Client: What is the target?

Consultant: A GUN4-like domain-containing protein from Galdieria, possibly just one domain of it. The site spans helices and loops, with aromatic side chains beside lysines and arginines.

Client: The target sequence is: MPISEKHINFSSVNLIQIEDLLSKQDFKAANELTYIYLLNLRKPSFNKRYWLYFTDIKILPSDKLICLDCLWNKYSDNRFGFSIQKKIWLKNSKNWNLFFQNIGWKNNNKLCRYPDEFIWNLNAPLGHLPLLNQIRGTQILKMLFEHEAFS

The starting minibinder is: KKITTQDAWELNNRLDDVEHDPFMAFMKVMEDFRKKHGDSEETEETIEEFTEAFVDALADIHEKLVAKYPELYEKAREREDREEQ

Structure prediction before any mutation:
């Protein structure tokens, strides 16, 4: 479900809801709640925007990012999660094009279109999920992978 | 030649790069302020207020610069690559 900027209630998403969806292998819904969870981790004064800016990532609490990643690891047989994506990024010498290709966000030099061109099950490439707004660019991903949570 | 989704994505990446250095410089100033004034509730409140103001201004400028490409604020839609449709 795409996030419409001004109609979203951000106040009710927690890790228990995300864990429940992941335990049922509803990765698409878990992915959507993951983005909202990250928006809600921002300080209340930053909640004016309905999209993540790369500056937002820098200031997110490490312990919450670690917990979120652990859930994605746990319910995907260690196939999904930001830490898995970081490992693949490093394995490809931080080359964004190779990274996007290897995790299945890019096919034939074309970015995958949300939602139908993504794979919402365990047959997806290693590191395929969660999506962190892959269309918004690489600075947000770089800030995430370089976050102290994933050091 | 028309601007594609890929072109807009690359422009957004370049704008993020331009915005990155001022943000990191700002954070350095806030860290220096913290070191000088110590760990007090007043110091942390001041840092939070200044950081909010800086980030909101930077994000507002970013939105205005890319307002022509609303697909960058939503995940990719099935219909956005008209050149292939």
């Amino acid at each position: 479900m795409p996030i419409s900027e001004k109609h979203i209630n951000f106040s009710s998403v927690n890790l228990i809801q995300i864990e429940d969806l992941l335990s049922k292998q509803d990765f698409k819904a878990a992915n959507e709640l993951t983005y909202i969870y990250l928006l809600n981790l921002r300080k209340p004064s930053f909640n004016k925007r309905y999209w993540l800016y790369f500056t937002d990532i820098k200031i997110l609490p490490s312990d919450k990012l670690i917990c979120l990643d652990c859930l994605w690891n746990k319910y995907s047989d260690n196939r999904f999660g930001f830490s898995i994506q970081k490992k693949i990024w490093l394995k490809n010498s931080k080359n964004w094009n190779l990274f996007f290709q290897n995790i299945g966000w890019k096919n034939n030099n074309k970015l995958c279109r949300y939602p139908d061109e993504f794979i919402w099950n365990l047959n997806a490439p290693l590191g395929h999920l969660p999506l962190l707004n892959q269309i918004r660019g690489t600075q947000i991903l770089k800030m995430l992978f370089e976050h102290e949570a994933f050091s | 030649k028309k601007i594609t989704t890929q072109d807009a994505w690359e422009l957004n990446n370049r704008l993020d790069d331009v915005e990155h250095d001022p943000f990191m410089a700002f954070m350095k100033v806030m860290e220096d302020f913290r070191k000088k004034h110590g760990d007090s509730e007043e110091t942390e409140e001041t840092i939070e207020e200044f950081t909010e103001a800086f980030v909101d201004a930077l994000a507002d400028i970013h939105e205005k610069l890319v307002a022509k490409y609303p697909e960058l604020y939503e995940k990719a839609r099935e219909r956005e690559d008209r050149e292939e449709q």

Consultant: All structures here are computed models, and the binding outcomes are predictions drawn from them. Each variant changes the binder and is compared with the working design, the best so far.

Client: Binder Tyr73, in helix 2, rests against target Arg136. Does tyrosine 73 to histidine weaken or strengthen binding?

Consultant: It is predicted to strengthen it, and this becomes the working design. The binder shifts and His73 has no lasting contact, so the gain may come from the new placement.

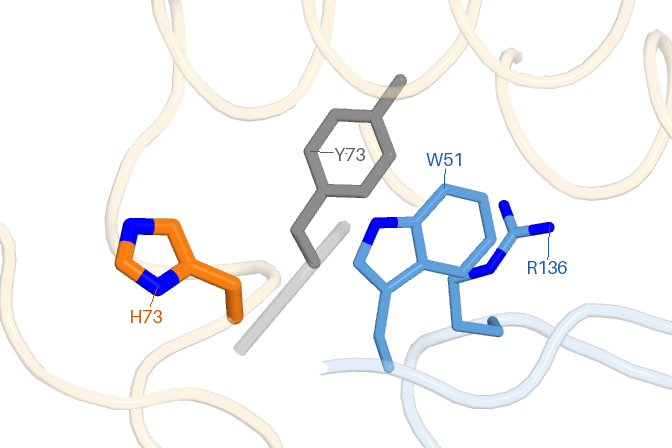
Tyrosine 73 to histidine near target Trp51 and Arg136, with the old side chain gray, the new one orange and target residues blue. In every panel, a dashed line is a polar contact in that particular model; the description keeps to bonds found in a majority of the models.

Client: In helix 2, Ala59 meets target Arg49, Trp51 and Tyr53, while Glu78 has no partner. Should I expect alanine 59 to tryptophan with glutamate 78 to phenylalanine to leave binding intact?

Consultant: No, predicted binding is far worse. Trp59 keeps those neighbors and Phe78 reaches target Leu131, but the binder moves, losing hydrogen bonds from its Trp9 and Asn13. Crowding at 59 is plausible, though either change could be responsible.

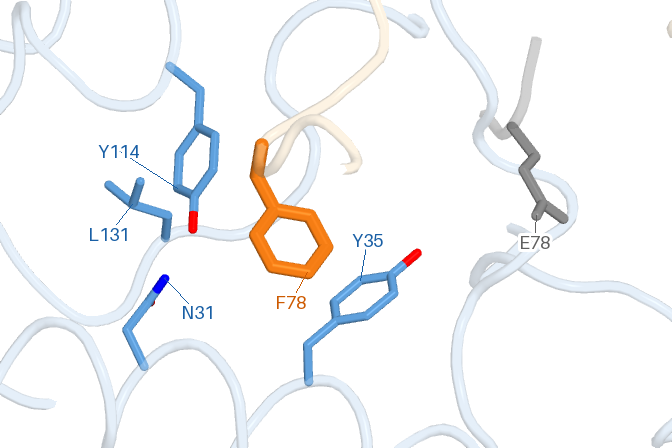
Glutamate 78 to phenylalanine near target Tyr114 and Leu131, with the old binder overlaid on the new pose.

Client: Phe23, in helix 1, lies against target Phe54 and Thr55; Asp81, in helix 2, is free. Which way does phenylalanine 23 to tryptophan with aspartate 81 to serine push binding?

Consultant: Sharply downward in the prediction, with no reliable bound arrangement. The larger ring may not fit, but the serine could also matter.

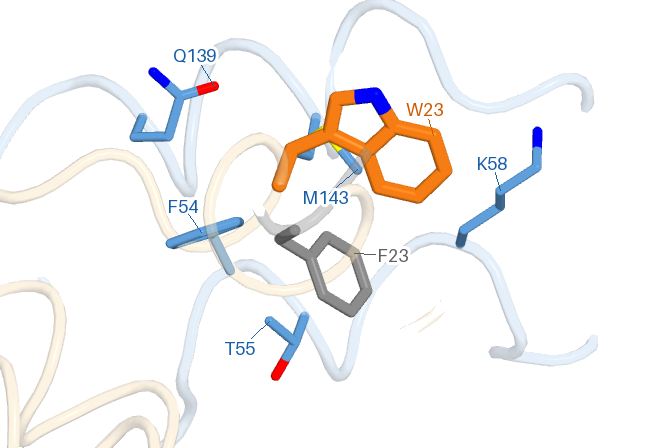
Phenylalanine 23 to tryptophan, overlaid on the earlier pose, near target Phe54 and Thr55.

Client: Asp17, in helix 1, hydrogen-bonds to target Gln139. Would you expect aspartate 17 to threonine to destabilize the complex?

Consultant: Yes, it is likely destabilized. Thr17 only grazes Gln139, probably because its short, branched side chain cannot stand in for the carboxylate.

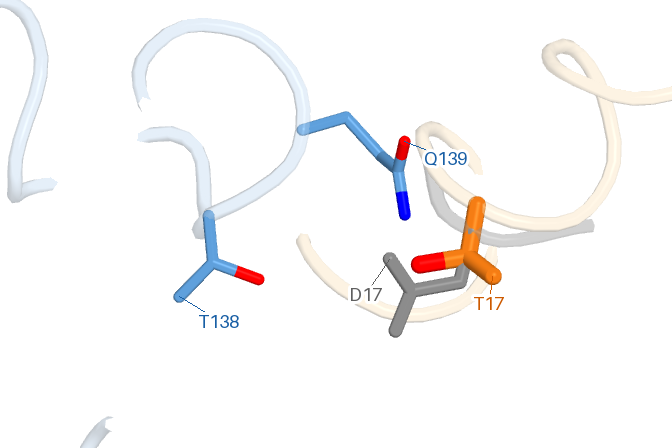
Aspartate 17 to threonine beside target Thr138 and Gln139.

Client: Asp81 still has no steady partner. Does aspartate 81 to glutamate weaken or strengthen binding?

Consultant: It greatly weakens predicted binding, leaving no trustworthy placement. The contacts don't explain this, but it cautions against blaming Trp23 alone earlier.

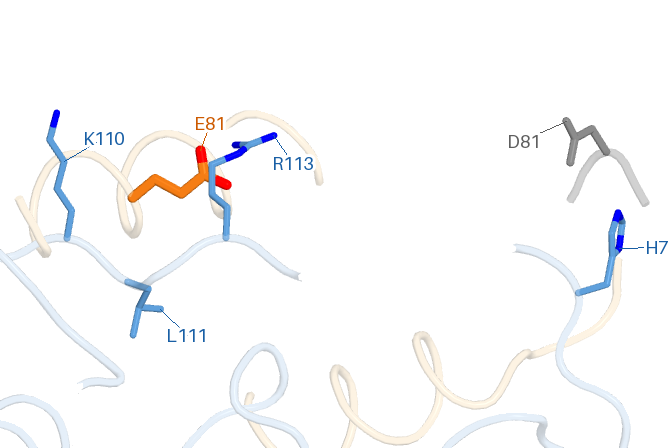
Aspartate 81 to glutamate, overlaid on the earlier pose, near target Lys110 and Arg113.

Client: Glu78 and Arg79, in helix 2, make no stable contacts. Should glutamate 78 to asparagine with arginine 79 to leucine alter binding?

Consultant: They should leave predicted binding about intact. Asn78 meets target Tyr114 and Leu79 meets target Glu32, apparently adding little. The working design stays.

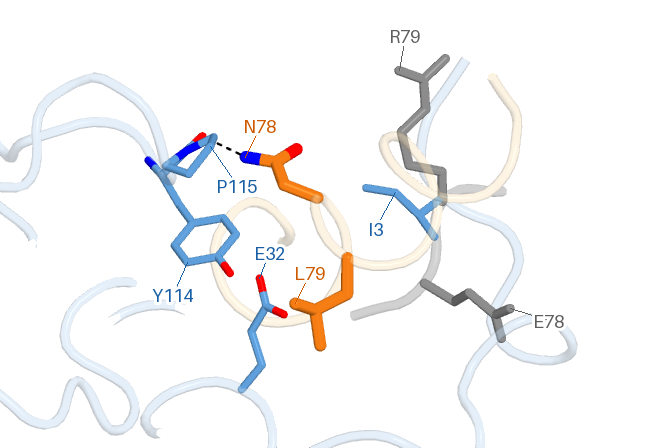
Glutamate 78 to asparagine and arginine 79 to leucine near target Glu32 and Tyr114, with the old binder overlaid.

Client: Val18, in helix 1, has no regular target contact. In which direction does valine 18 to alanine push binding?

Consultant: Steeply downward, by prediction. Ala18 has none either, yet binder Glu52, Asp56 and His62 lose contacts with target Phe46, Lys48 and Trp51. Valine may brace the binder's helices against each other.

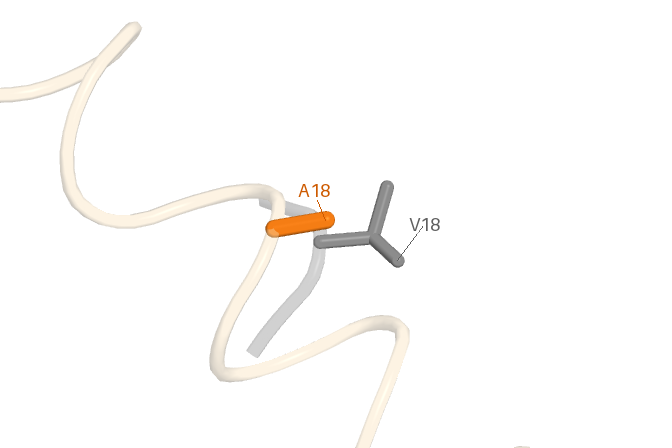
Valine 18 to alanine, with no target residue close enough to draw.

Client: Glu19, in helix 1, hydrogen-bonds to target Tyr53 and touches Phe54; Leu72, in helix 2, brushes target Ile135. Would glutamate 19 to aspartate with leucine 72 to valine destabilize the complex?

Consultant: Yes, the models suggest so. Asp19 keeps both contacts and Val72 skims target Asn133, Ile135 and Arg136, so the contacts offer no clear cause. Both replacements are less favorable in helices, which may contribute.

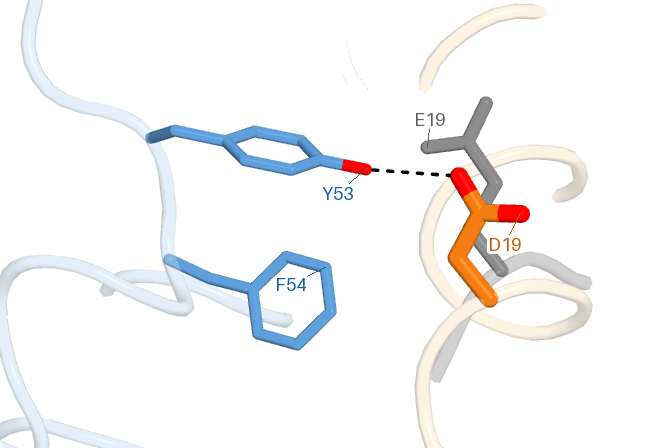
Glutamate 19 to aspartate beside target Tyr53 and Phe54.

Client: In helix 2, Asp56 forms a salt bridge with target Lys48, and Arg82 is unengaged. Does aspartate 56 to asparagine with arginine 82 to lysine weaken or strengthen binding?

Consultant: Neither; predicted binding is about steady. Neither new residue holds a contact, so that bridge looks dispensable. The changes are not kept.

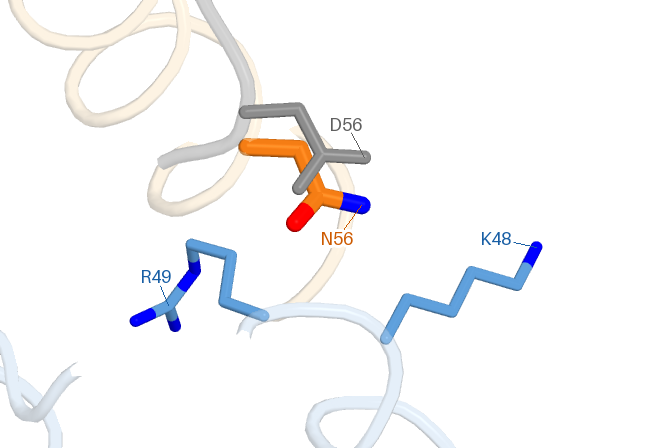
Aspartate 56 to asparagine near target Lys48 and Arg49.

Client: His20, in helix 1, touches target Phe54 and Gln139; Arg77 and Glu78 are free. Should histidine 20 to alanine, arginine 77 to tyrosine and glutamate 78 to lysine leave binding intact?

Consultant: Roughly intact, in the prediction, so the working design stands. Ala20 retains both neighbors, Tyr77 meets target Tyr35, and Lys78 grazes target Tyr114. These may offset hydrogen bonds lost from binder Trp9 and Asn13.

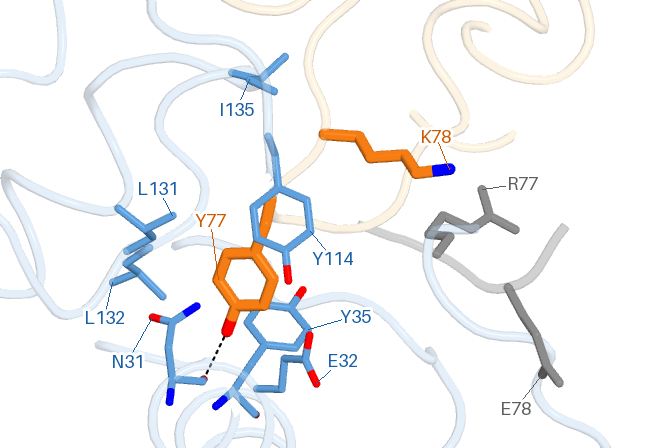
Arginine 77 to tyrosine and glutamate 78 to lysine near target Tyr35 and Tyr114, with the old binder overlaid.

Client: Lys2, in a loop, and Glu44, in helix 2, have no target partners. Where does lysine 2 to glutamate with glutamate 44 to lysine push binding?

Consultant: Nowhere; the prediction stays about put, and neither is kept. Both remain unengaged, probably explaining why the charge swap is tolerated.

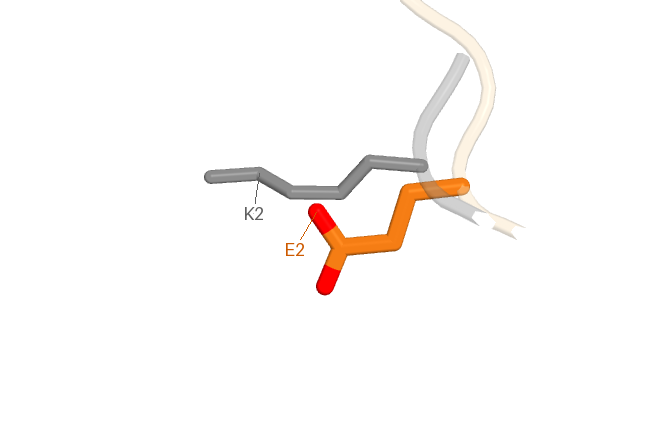
Lysine 2 to glutamate, with the old binder overlaid and no target residue near enough to draw.

Client: Met27, in helix 1, and Pro70, in helix 2, also lack partners. Would methionine 27 to glutamate with proline 70 to leucine destabilize the complex?

Consultant: No, it is likely stabilized greatly, and both enter the working design. Glu27 stays free, while Leu70 and binder Tyr69 settle against target Ile135, and binder Glu74 pairs with target Arg113. The Asp56 bridge and two helix 1 hydrogen bonds disappear. Replacing proline may regularize the helix while adding hydrophobic contact, though neither change is tested alone.

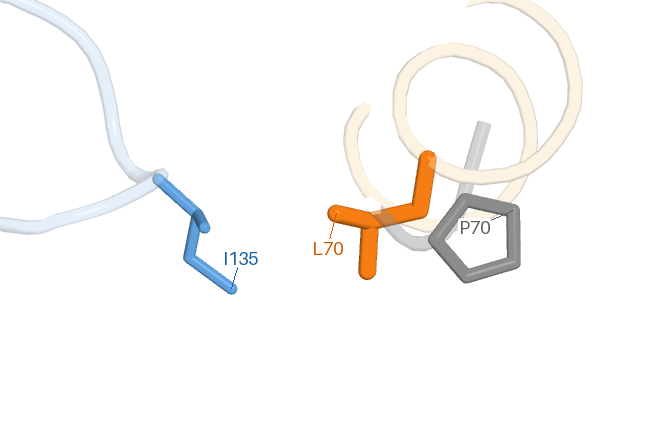
Proline 70 to leucine beside target Ile135, with the old binder overlaid.

Client: In helix 2, Glu45 is free and Glu52 just brushes target Phe46. Does glutamate 45 to arginine with glutamate 52 to aspartate weaken or strengthen binding?

Consultant: Neither; the computed outcome is about level, and they are not adopted. Arg45 finds no partner, and Asp52 hydrogen-bonds to target Ser45, apparently without net benefit.

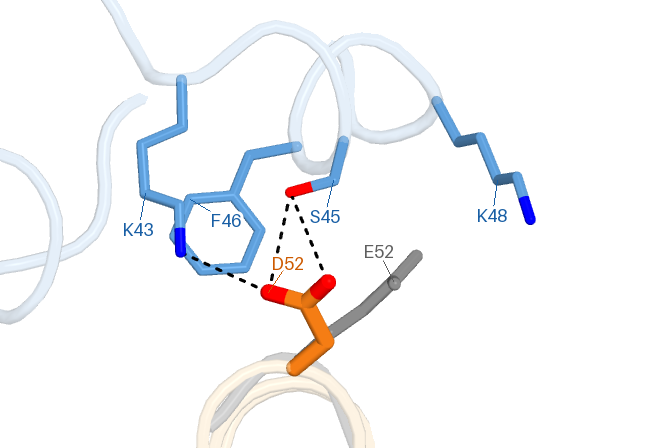
Glutamate 52 to aspartate near target Ser45 and Phe46.

Client: Glu19 holds target Tyr53 and Phe54. In helix 2, Glu63 hydrogen-bonds to target Trp51 and pairs with Arg136, while Glu80 grazes target Lys110. Should glutamate 19 to lysine, glutamate 63 to glutamine and glutamate 80 to glutamine alter binding?

Consultant: Yes, predicted binding worsens. Lys19 loses its hydrogen bond and Gln80 still grazes Lys110. Gln63 lies against Trp51 without bonding to it, and trades the salt bridge for a hydrogen bond. Removing acids beside a basic surface probably hurts, though no single change can be blamed.

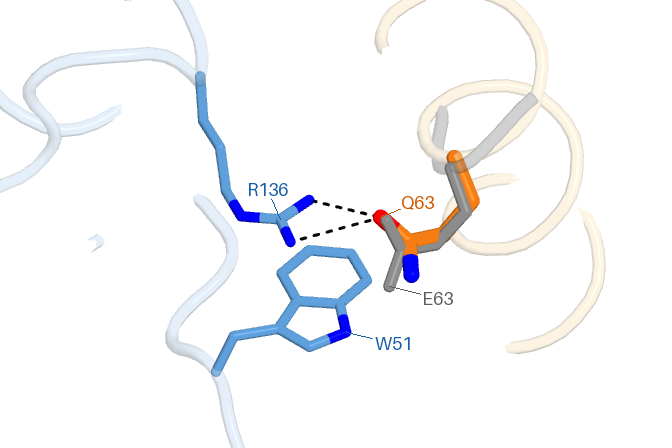
Glutamate 63 to glutamine beside target Trp51 and Arg136.

Client: Glu52 still brushes target Phe46. Which way does glutamate 52 to aspartate alone push binding?

Consultant: Far downward, as modeled. Asp52 bonds to target Ser45 and leans on Phe46, but binder Trp9, Asp17 and His20 lose contacts with target Asn97, Gln139 and Phe54. Since it was tolerated alongside Arg45, its effect seems to depend on context.

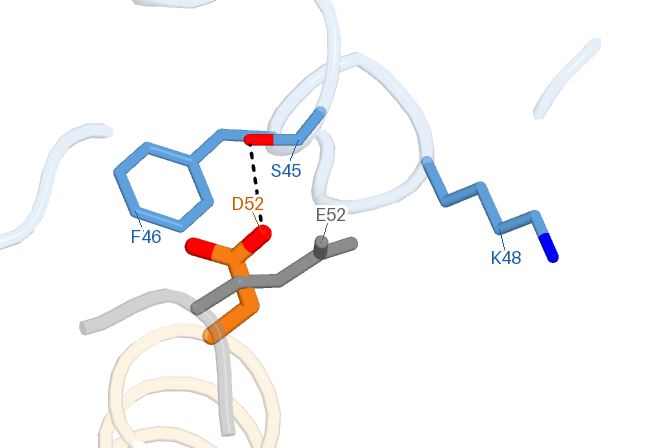
Glutamate 52 to aspartate near target Ser45, Phe46 and Lys48.

Client: Ala59 sits against target Trp51 and Tyr53. Would alanine 59 to proline destabilize the complex?

Consultant: Yes, likely severely, and no dependable arrangement emerges. Proline probably distorts helix 2 where it meets those rings. With the tryptophan variant, this suggests a small, helix-friendly residue suits the position.

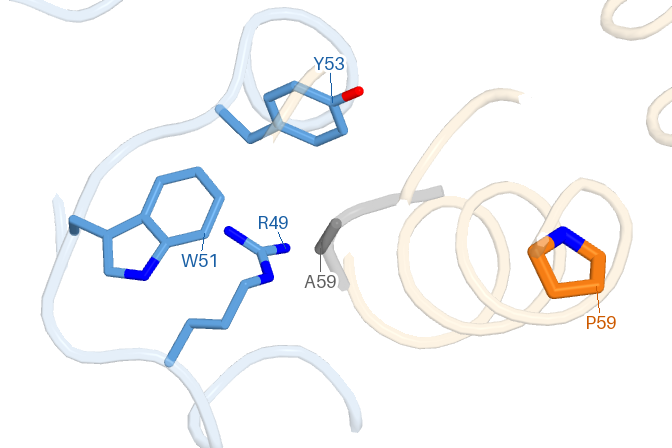
Alanine 59 to proline, overlaid on the earlier pose, near target Trp51 and Tyr53.

Client: Pro22, in helix 1, is free; Glu52 and His73 lightly touch target Phe46 and Leu111, respectively. Do proline 22 to alanine, glutamate 52 to aspartate and histidine 73 to tyrosine together weaken or strengthen binding?

Consultant: They strengthen predicted binding, and all join the working design. Ala22 stays free but may steady its helix. Asp52 pairs with target Lys43 and bonds to Ser45. The restored Tyr73 now lies against target Leu111 and hydrogen-bonds to its backbone, so its value may depend on the binder's placement. The credit belongs to the combination.

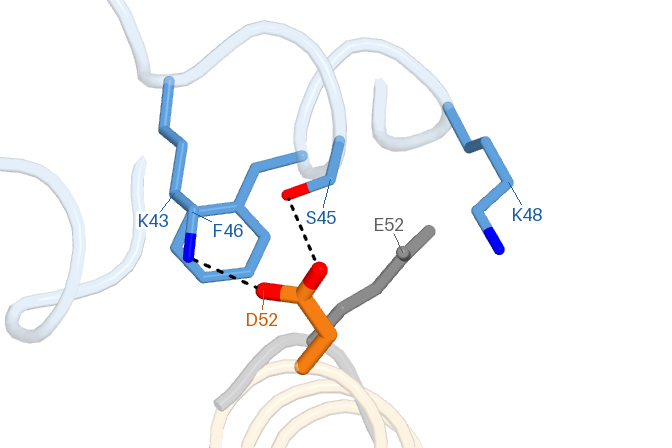
Glutamate 52 to aspartate near target Lys43 and Ser45.

Client: His62, in helix 2, touches target Trp51, Tyr53 and Arg136, hydrogen-bonding to the arginine. Should histidine 62 to methionine leave binding intact?

Consultant: No, predicted binding becomes much worse. Met62 holds none of those contacts, and binder Trp9, Asn12 and Glu19 lose some too. A flat, polar ring probably suits this spot better than a flexible, nonpolar chain.

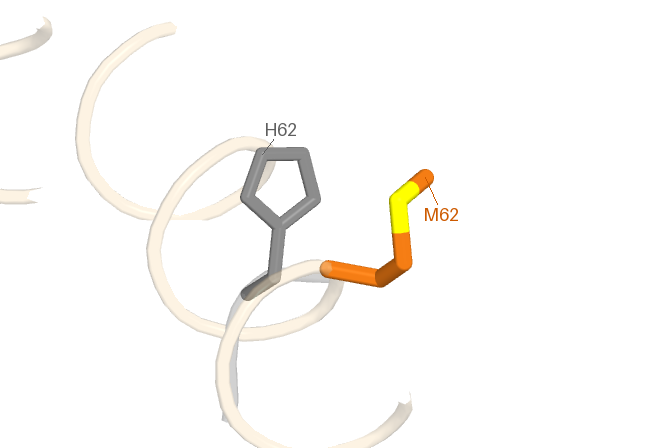
Histidine 62 to methionine, with the old binder overlaid and no target residue near enough to draw.

Client: Which design is best overall?

Consultant: The one carrying Ala22, Glu27, Asp52 and Leu70, with Tyr73 restored. It is predicted to bind far better than the start: KKITTQDAWELNNRLDDVEHDAFMAFEKVMEDFRKKHGDSEETEETIEEFTDAFVDALADIHEKLVAKYLELYEKAREREDREEQ

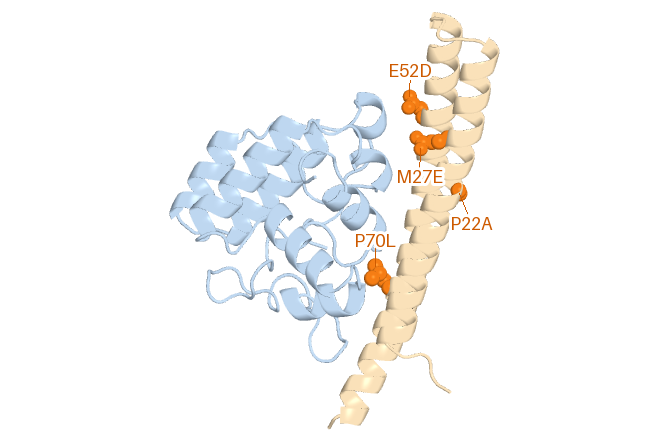
The final complex, target pale blue and binder pale orange, with side chains differing from the start as orange spheres.

Client: What does this target want from a binder?

Consultant: On helix 1, the predictions favor aromatic Trp9 against target Trp96, Phe100 and Leu111, and Phe23 against target Phe54. Acidic Asp16 and Asp17 bond around target Gln139, and Glu19 to target Tyr53.

On helix 2, they favor small Ala59 and ring-shaped His62 against target Trp51 and Tyr53, hydrophobic Leu70 on target Ile135, and, in this arrangement, Tyr73 at target Leu111. Binder acids at 48, 52, 63, 74, 80 and 84 complement target Lys43, Arg136, Arg113 and Lys110.

They argue against proline or probably bulk at 59, methionine at 62, threonine at 17, and removing several interface acids together. Aspartate at 52 is disfavored on its own, and so are alanine at 18 and glutamate at 81, even though those two positions lacked steady target contacts when changed.